# Fitting an antibody Fv to a molybdopterin synthase sulfur carrier subunit

This site on the bacterial molybdopterin synthase sulfur carrier subunit posed a problem of mixed chemistry. Hydrophobic side chains lay among acidic, basic and amide groups, so a binder had to cover nonpolar surface without leaving buried polar atoms unpaired. All structures and outcomes described here were computed, with no binding measurements behind them.

Target sequence: MNLTIKYYAFLRDKAGVSSEVIDVDIRTAEELYNLLNEKYQFQIDKSQLRVAVNDEFVDFNTSLVGNDKVVFIPPVAGG

Starting Fv: VH: EVKLLESGGGLVKPGGSLKLSCTASGISFEFLPVSWVRQIPEKRLEWVASIDFEGKTDYPDSVAGRFTISRDNVRNILYLQMSSLRSEDTALYYCARGDHLSYWGQGTLVTVSS VL: DIVMTQAAFSNPVTLGTSASISCRSTKSLQIGENLNRLYWYLQKPGQSPQLLIYQGSSRFSGVPNRFSSSGSGTDFTLRISRVEAEDVGVYYCAQVDWDSATFGGGTKLEIK

Backbone model:
Amino acid sequence: MNLTIKYYAFLRDKAGVSSEVIDVDIRTAEELYNLLNEKYQFQIDKSQLRVAVNDEFVDFNTSLVGNDKVVFIPPVAGG
Amino acid sequence: EVKLLESGGGLVKPGGSLKLSCTASGISFEFLPVSWVRQIPEKRLEWVASIDFEGKTDYPDSVAGRFTISRDNVRNILYLQMSSLRSEDTALYYCARGDHLSYWGQGTLVTVSS
Amino acid sequence: DIVMTQAAFSNPVTLGTSASISCRSTKSLQIGENLNRLYWYLQKPGQSPQLLIYQGSSRFSGVPNRFSSSGSGTDFTLRISRVEAEDVGVYYCAQVDWDSATFGGGTKLEIK
Repeated sequence: MNLTIKYYAFLRDKAGVSSEVIDVDIRTAEELYNLLNEKYQFQIDKSQLRVAVNDEFVDFNTSLVGNDKVVFIPPVAGG
Repeated sequence: EVKLLESGGGLVKPGGSLKLSCTASGISFEFLPVSWVRQIPEKRLEWVASIDFEGKTDYPDSVAGRFTISRDNVRNILYLQMSSLRSEDTALYYCARGDHLSYWGQGTLVTVSS
Repeated sequence: DIVMTQAAFSNPVTLGTSASISCRSTKSLQIGENLNRLYWYLQKPGQSPQLLIYQGSSRFSGVPNRFSSSGSGTDFTLRISRVEAEDVGVYYCAQVDWDSATFGGGTKLEIK
């Protein structure tokens, strides 16, 4: 599925981009975060983050669908 | 259950200043971008300011240098400081939230007239 | 600079039939396969705009499946099947990005 992802703060610094479009085969926001954490080595547990899908805050177990816009929000002040 | 409420509109002379406010309930301004969008009477919608999670602001050329967006995350209030107002700034001003502009207030009317 | 162009009025339709509204942009809005920075909003009389379609063809939460959008790049069409009286209003297409937005002039839906 195609997803649009926005990164803030140290997540953006680790990813090297502020946003990206990716095509991945995953089911939930948690699975997405695990994939990206492995790729970029964010090294922060998802319990310290918030996630928004299409302008609504959701639980990490939320199912994703194609064309979702996903935002990961790290702790304030860059950690 | 998300509600956005604009205020601070009114009649102002050209060259004047006005500060708009937007309050929110059921949602925080803190973590997603928030924007001001204006609607010229009976016609166009025009984006005029945005501010993101990190405080990065952006403006179109039509208002750059004259308008300043800011927010108070503790009070959950978005502001638009407008200066050097012109007659073409006459519009209904909405606050809108999110990357999809999915939540909108009812708007506050600004009239710039001699 | 992107310009979004819409006709001011739709072709009038009978309740229960289909309507189509066209939108054109001066630059391609495509950002991936079947993914475009194209949005549709409805402004009902006396109300604020409400989001219908995001990122080309995706329906926003709570929007009935009789609303659909097609097209890619520079040409887009919103289709409304089984038009109802509450669908009356002005339909705006927009290019929406992380840091800016550009709206079309709006198309008023007319019902016979």

Numbering runs sequentially along each chain, rather than by an antibody scheme, and binder residues are marked heavy or light. Initially, the first two heavy-chain CDRs covered target Y8, F57 and I73, CDR-H3 met the loop around target D55, and the light chain lay across neighbouring strands. Each mutant was made from, and compared with, the current lead.

## 1. Heavy D99E + heavy H100R + light Q55Y

Predicted binding was far weaker. Heavy D99 and H100 had made backbone hydrogen bonds to target D55, while light Q55 had bonded to target T4. The larger side chains may have crowded this region, but the mutant could not be placed reliably.

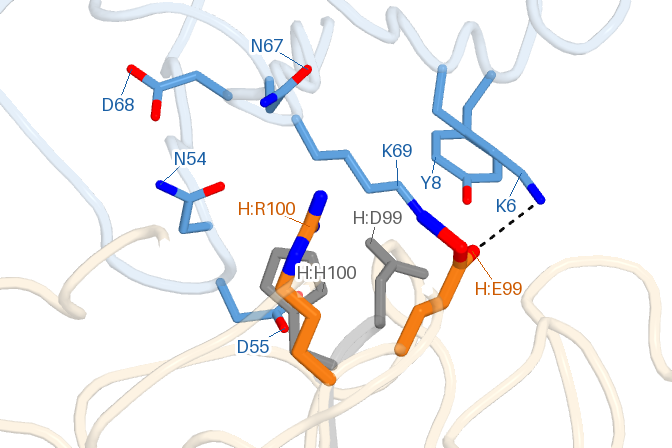
Heavy D99E + H100R, with old side chains gray and new ones orange, near target N54, D55 and K69 in blue. Throughout, dashed lines are the polar contacts of just the one model drawn; the description keeps to bonds found in a majority of the models.

## 2. Heavy D99R + heavy H100S + light S58N

This mutant was predicted to bind much more weakly. Removing the acid near target D55 looked reasonable electrostatically, but the substitutions also put at risk heavy H100's packing against target N54, D55 and K69, and light S58's hydrogen bond to target N67. Without a dependable complex, the cause remained open.

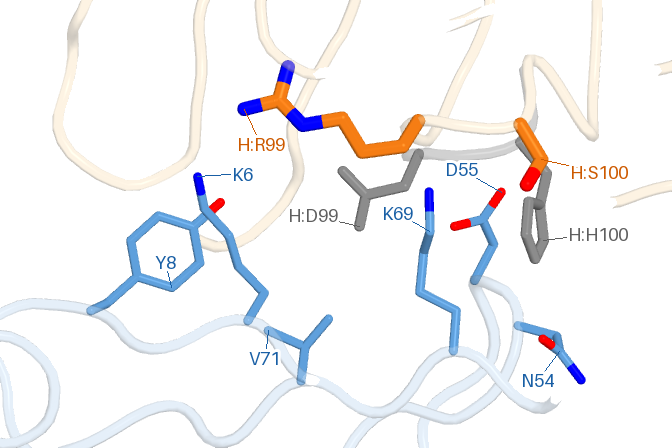
Heavy D99R + H100S, overlaid on the earlier pose, near target N54, D55 and K69.

## 3. Heavy S102D + light Y54E + light S58E

The combination was predicted to be strongly deleterious. The original hydroxyl-bearing residues had hydrogen-bonded to target D55, N54 and N67, respectively. Adding carboxylates near an already acidic loop plausibly caused repulsion, although no trustworthy arrangement emerged to confirm it.

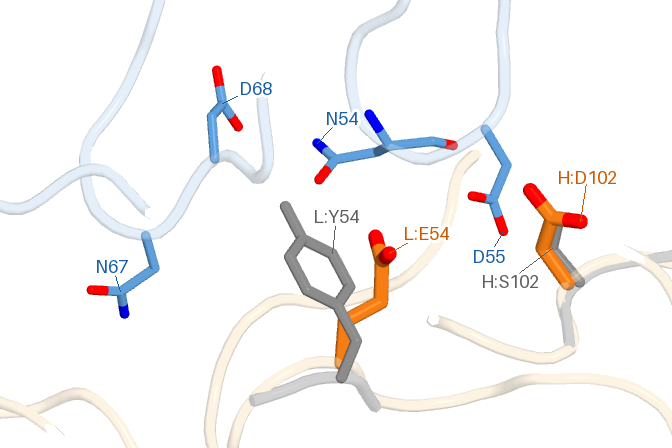
Heavy S102D + light Y54E, overlaid on the earlier pose, near target N54, D55 and D68.

## 4. Heavy F53V + heavy E54W + heavy G98Y

By the score, this mutant was far inferior. Heavy E54 had formed a salt bridge with target R12 and a hydrogen bond to the target A9 backbone, and heavy F53 had covered target Y8 and I73. Tryptophan could not supply that charge, and tyrosine may not have fitted where glycine had grazed target D55. The new binding mode was uncertain.

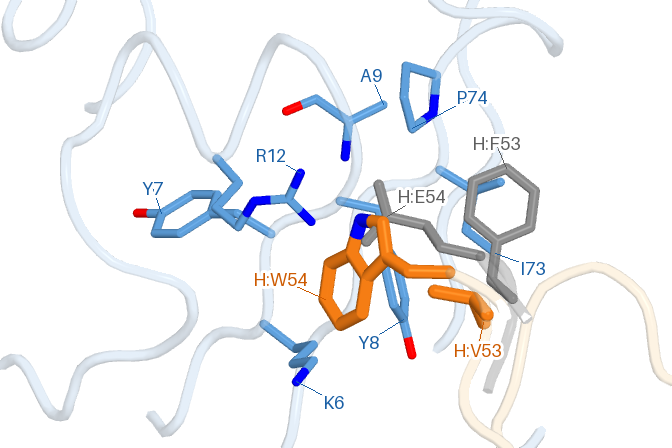
Heavy F53V + E54W, overlaid on the earlier pose, near target Y8, A9, R12 and I73.

## 5. Heavy F53I

This substitution was predicted to be beneficial, and the mutant replaced the starting Fv as the current lead. Isoleucine rested against target Y8 and I73, just as phenylalanine had. The unchanged partners did not explain the gain, though a compact, branched side chain may have fitted them better.

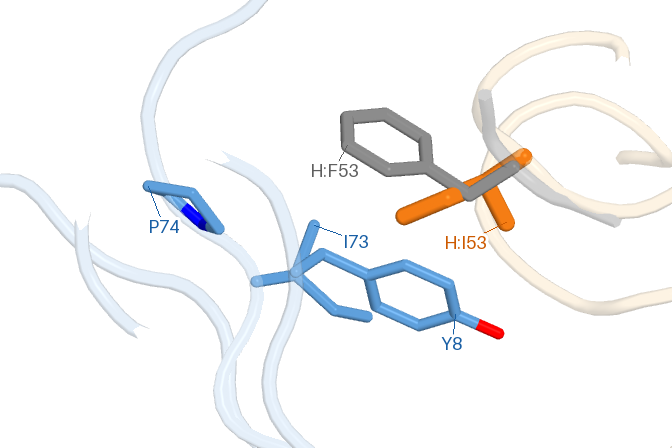
Heavy F53I beside target Y8, I73 and P74.

## 6. Heavy S102Y

Tyrosine was predicted to be harmful and was not kept. Serine had sat against target D55 and hydrogen-bonded to it, whereas the ring only brushed target D55 and E56. New hydrogen bonds elsewhere, to target D68 and K69, evidently did not compensate, suggesting that the hydroxyl needed to lie close to the backbone.

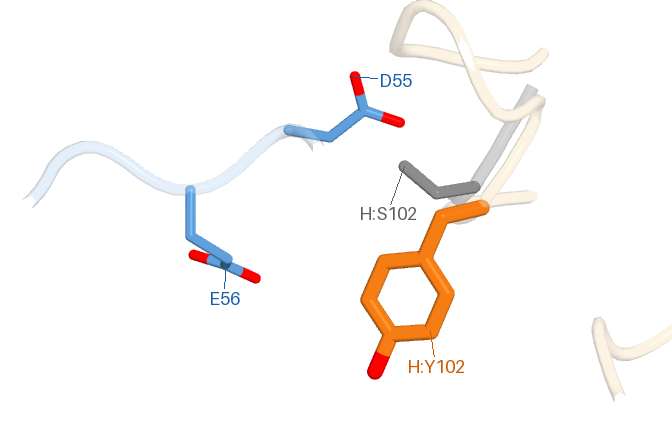
Heavy S102Y beside target D55 and E56.

## 7. Heavy L32Y + heavy D99L + heavy S102L

Together these made predicted binding much weaker. Heavy Y32 gained hydrogen bonds to the backbone of target D55 and F57, and heavy L99 kept its backbone bond to target D55. Heavy L102 still touched that aspartate but no longer hydrogen-bonded to it. That loss echoed the previous mutant, though it could not be blamed alone.

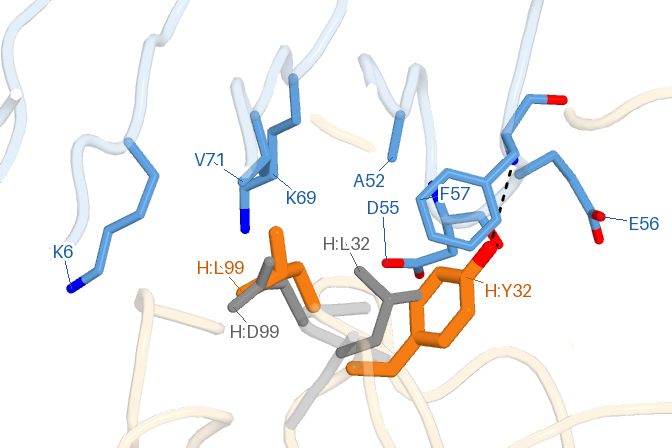
Heavy L32Y + D99L near target D55, F57 and K69.

## 8. Light E33D

Shortening this acid was predicted to be neutral, so the current lead stood. The charge no longer lay near target D23, to no evident benefit. The hydrogen bond to target N2 persisted, as expected for a bond made through the binder's backbone.

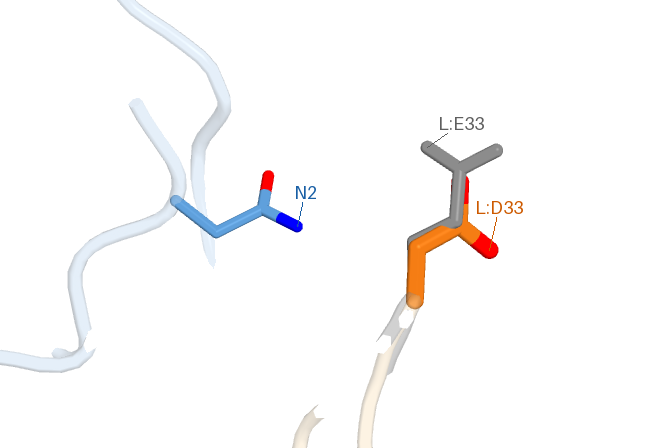
Light E33D beside target N2.

## 9. Heavy H100N

The mutant was predicted to bind more tightly and became the current lead, retaining heavy F53I. Asparagine gave up histidine's contacts with target N54, preserved the backbone bond to target D55, and hydrogen-bonded to target K69. Light Q55 also settled against that lysine, and light W98 against target V71. The smaller amide probably suited the lysine while letting its neighbours close in.

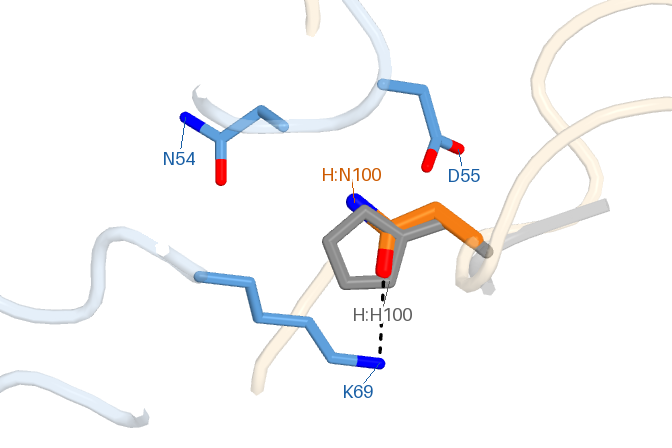
Heavy H100N among target N54, D55 and K69.

## 10. Heavy N100D

Predicted binding was weaker, so asparagine stayed. Aspartate formed a salt bridge with target K69 but also placed negative charge beside target D55, and light W98 lost contact with target I5 and V71. Between opposite charges, a neutral hydrogen-bond acceptor was apparently the better compromise.

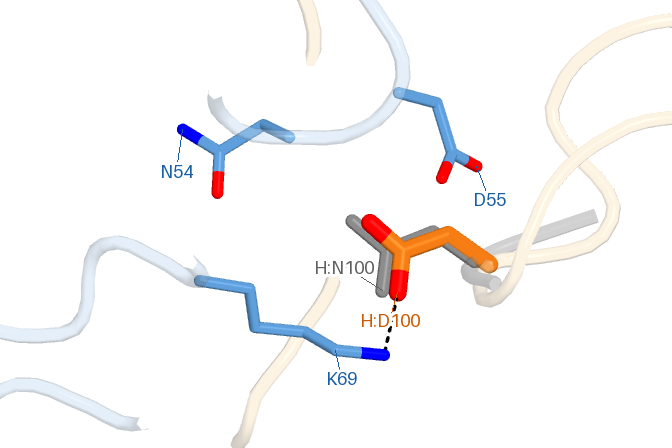
Heavy N100D among target N54, D55 and K69.

## 11. Heavy F31L + heavy L32M + light G32A

This set was predicted to be helpful and was carried forward whole. Heavy L31 still lay against target R50, F57 and I73, and heavy M32 against target D55 and F57. Light A32 skimmed target V21 as well as N2. Subtly improved hydrophobic fit was plausible, but such similar contacts singled out no substitution.

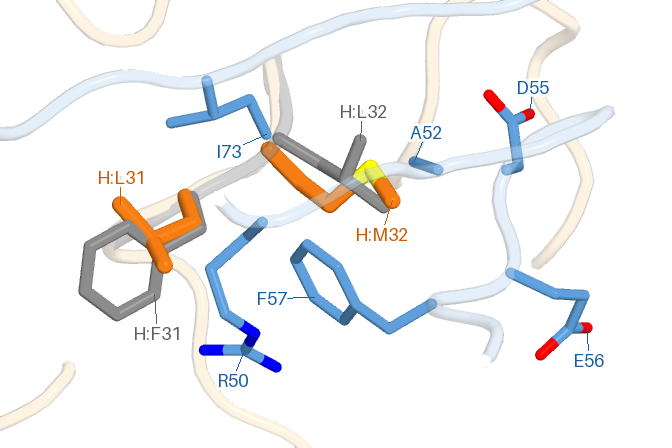
Heavy F31L + L32M near target R50, D55, F57 and I73.

## 12. Heavy D99Y

Predicted binding hardly changed, and aspartate was retained. Tyrosine removed the like charge near target D55, kept the backbone bond, hydrogen-bonded to target Y8 and reached target V71. Meanwhile, heavy D52 lost its packing against target Y8, as did heavy Y103 against target E56, so gains and losses may have cancelled.

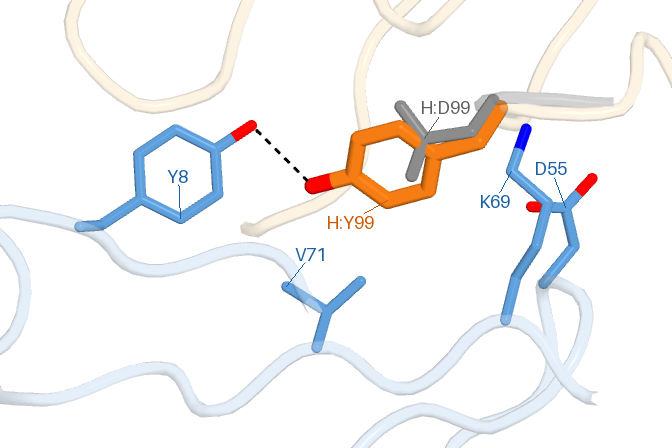
Heavy D99Y among target Y8, D55, K69 and V71.

## 13. Heavy D52F

Phenylalanine here was predicted to be severely harmful. Aspartate had lain against target Y8, and a rigid ring may have been too bulky for that space or disturbed CDR-H2. The modelled complex was too uncertain to tell.

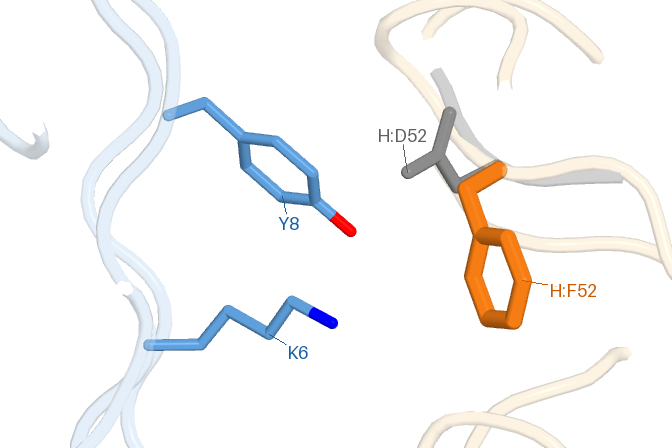
Heavy D52F, overlaid on the earlier pose, near target K6 and Y8.

## 14. Heavy L31F

This reversion was predicted to be neutral, and leucine remained. Either side chain covered target R50, F57 and I73, although with phenylalanine light I31 lost contact with target V21. The gain in mutant 11 therefore probably owed more to heavy L32M, light G32A or both.

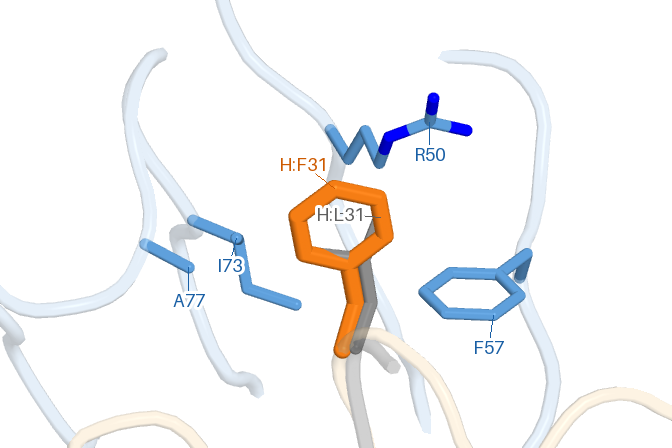
Heavy L31F beside target R50, F57 and I73.

## 15. Light E33K

Charge reversal was predicted to be harmless, but offered no advantage and was not adopted. The backbone bond to target N2 survived, while light I31 slipped off target V21. With glutamate, aspartate and lysine performing alike, this side chain seemed to matter little.

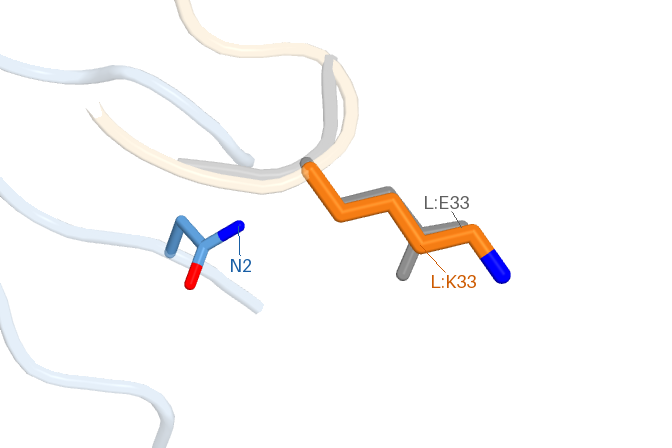
Light E33K beside target N2.

## 16. Heavy Y103T

The mutant was about level with the current lead by the score, and tyrosine was kept. It had hydrogen-bonded to and leaned on target E56, whereas threonine made no persistent target contact. That interaction apparently contributed little overall.

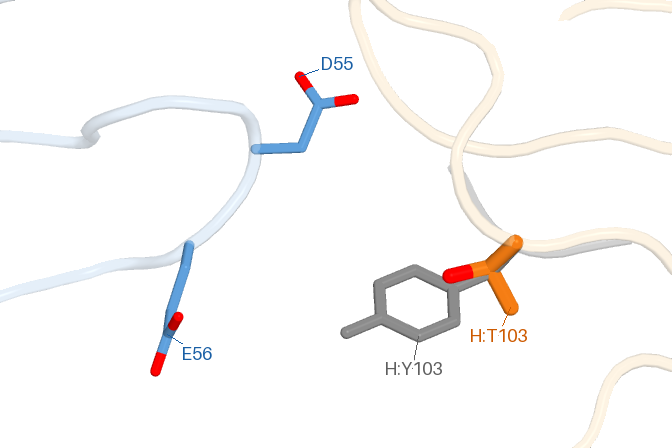
Heavy Y103T near target D55 and E56.

## The resulting design and the site's preferences

The best design was mutant 11, carrying heavy F31L + L32M + F53I + H100N and light G32A. Its interface was modelled with confidence, and its predicted binding was far stronger than that of the starting Fv.

Final Fv: VH: EVKLLESGGGLVKPGGSLKLSCTASGISFELMPVSWVRQIPEKRLEWVASIDIEGKTDYPDSVAGRFTISRDNVRNILYLQMSSLRSEDTALYYCARGDNLSYWGQGTLVTVSS VL: DIVMTQAAFSNPVTLGTSASISCRSTKSLQIAENLNRLYWYLQKPGQSPQLLIYQGSSRFSGVPNRFSSSGSGTDFTLRISRVEAEDVGVYYCAQVDWDSATFGGGTKLEIK

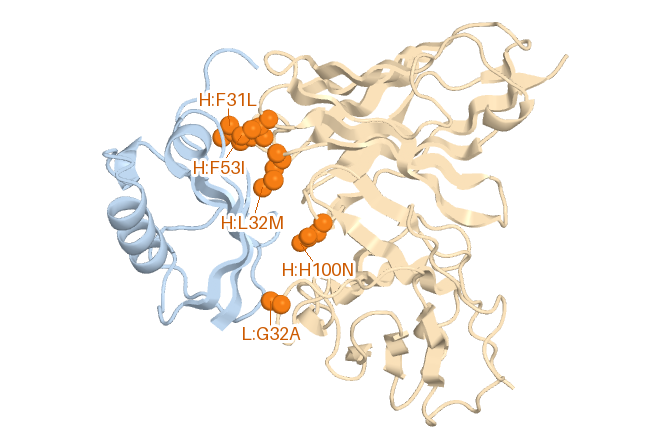
The final complex, with the target pale blue, the binder pale orange and side chains that differ from the start as orange spheres.

The predictions favored hydrophobic cover for target Y8, F57 and I73: isoleucine at heavy 53, leucine or phenylalanine at heavy 31, and methionine at heavy 32, the last tested only in combination. Beside these, the best design kept a small heavy D52 and an acidic heavy E54 paired with target R12. Light W98 spanned the target's strands but was never varied.

Around target D55 and K69, the predictions favored short, neutral, polar side chains, namely asparagine at heavy 100 and serine at heavy 102. Heavy 99, heavy 103 and light 33 tolerated the single substitutions tried. The changes to avoid were aromatic bulk at heavy 52 or 102 and added negative charge near target D55, even when it bought a salt bridge.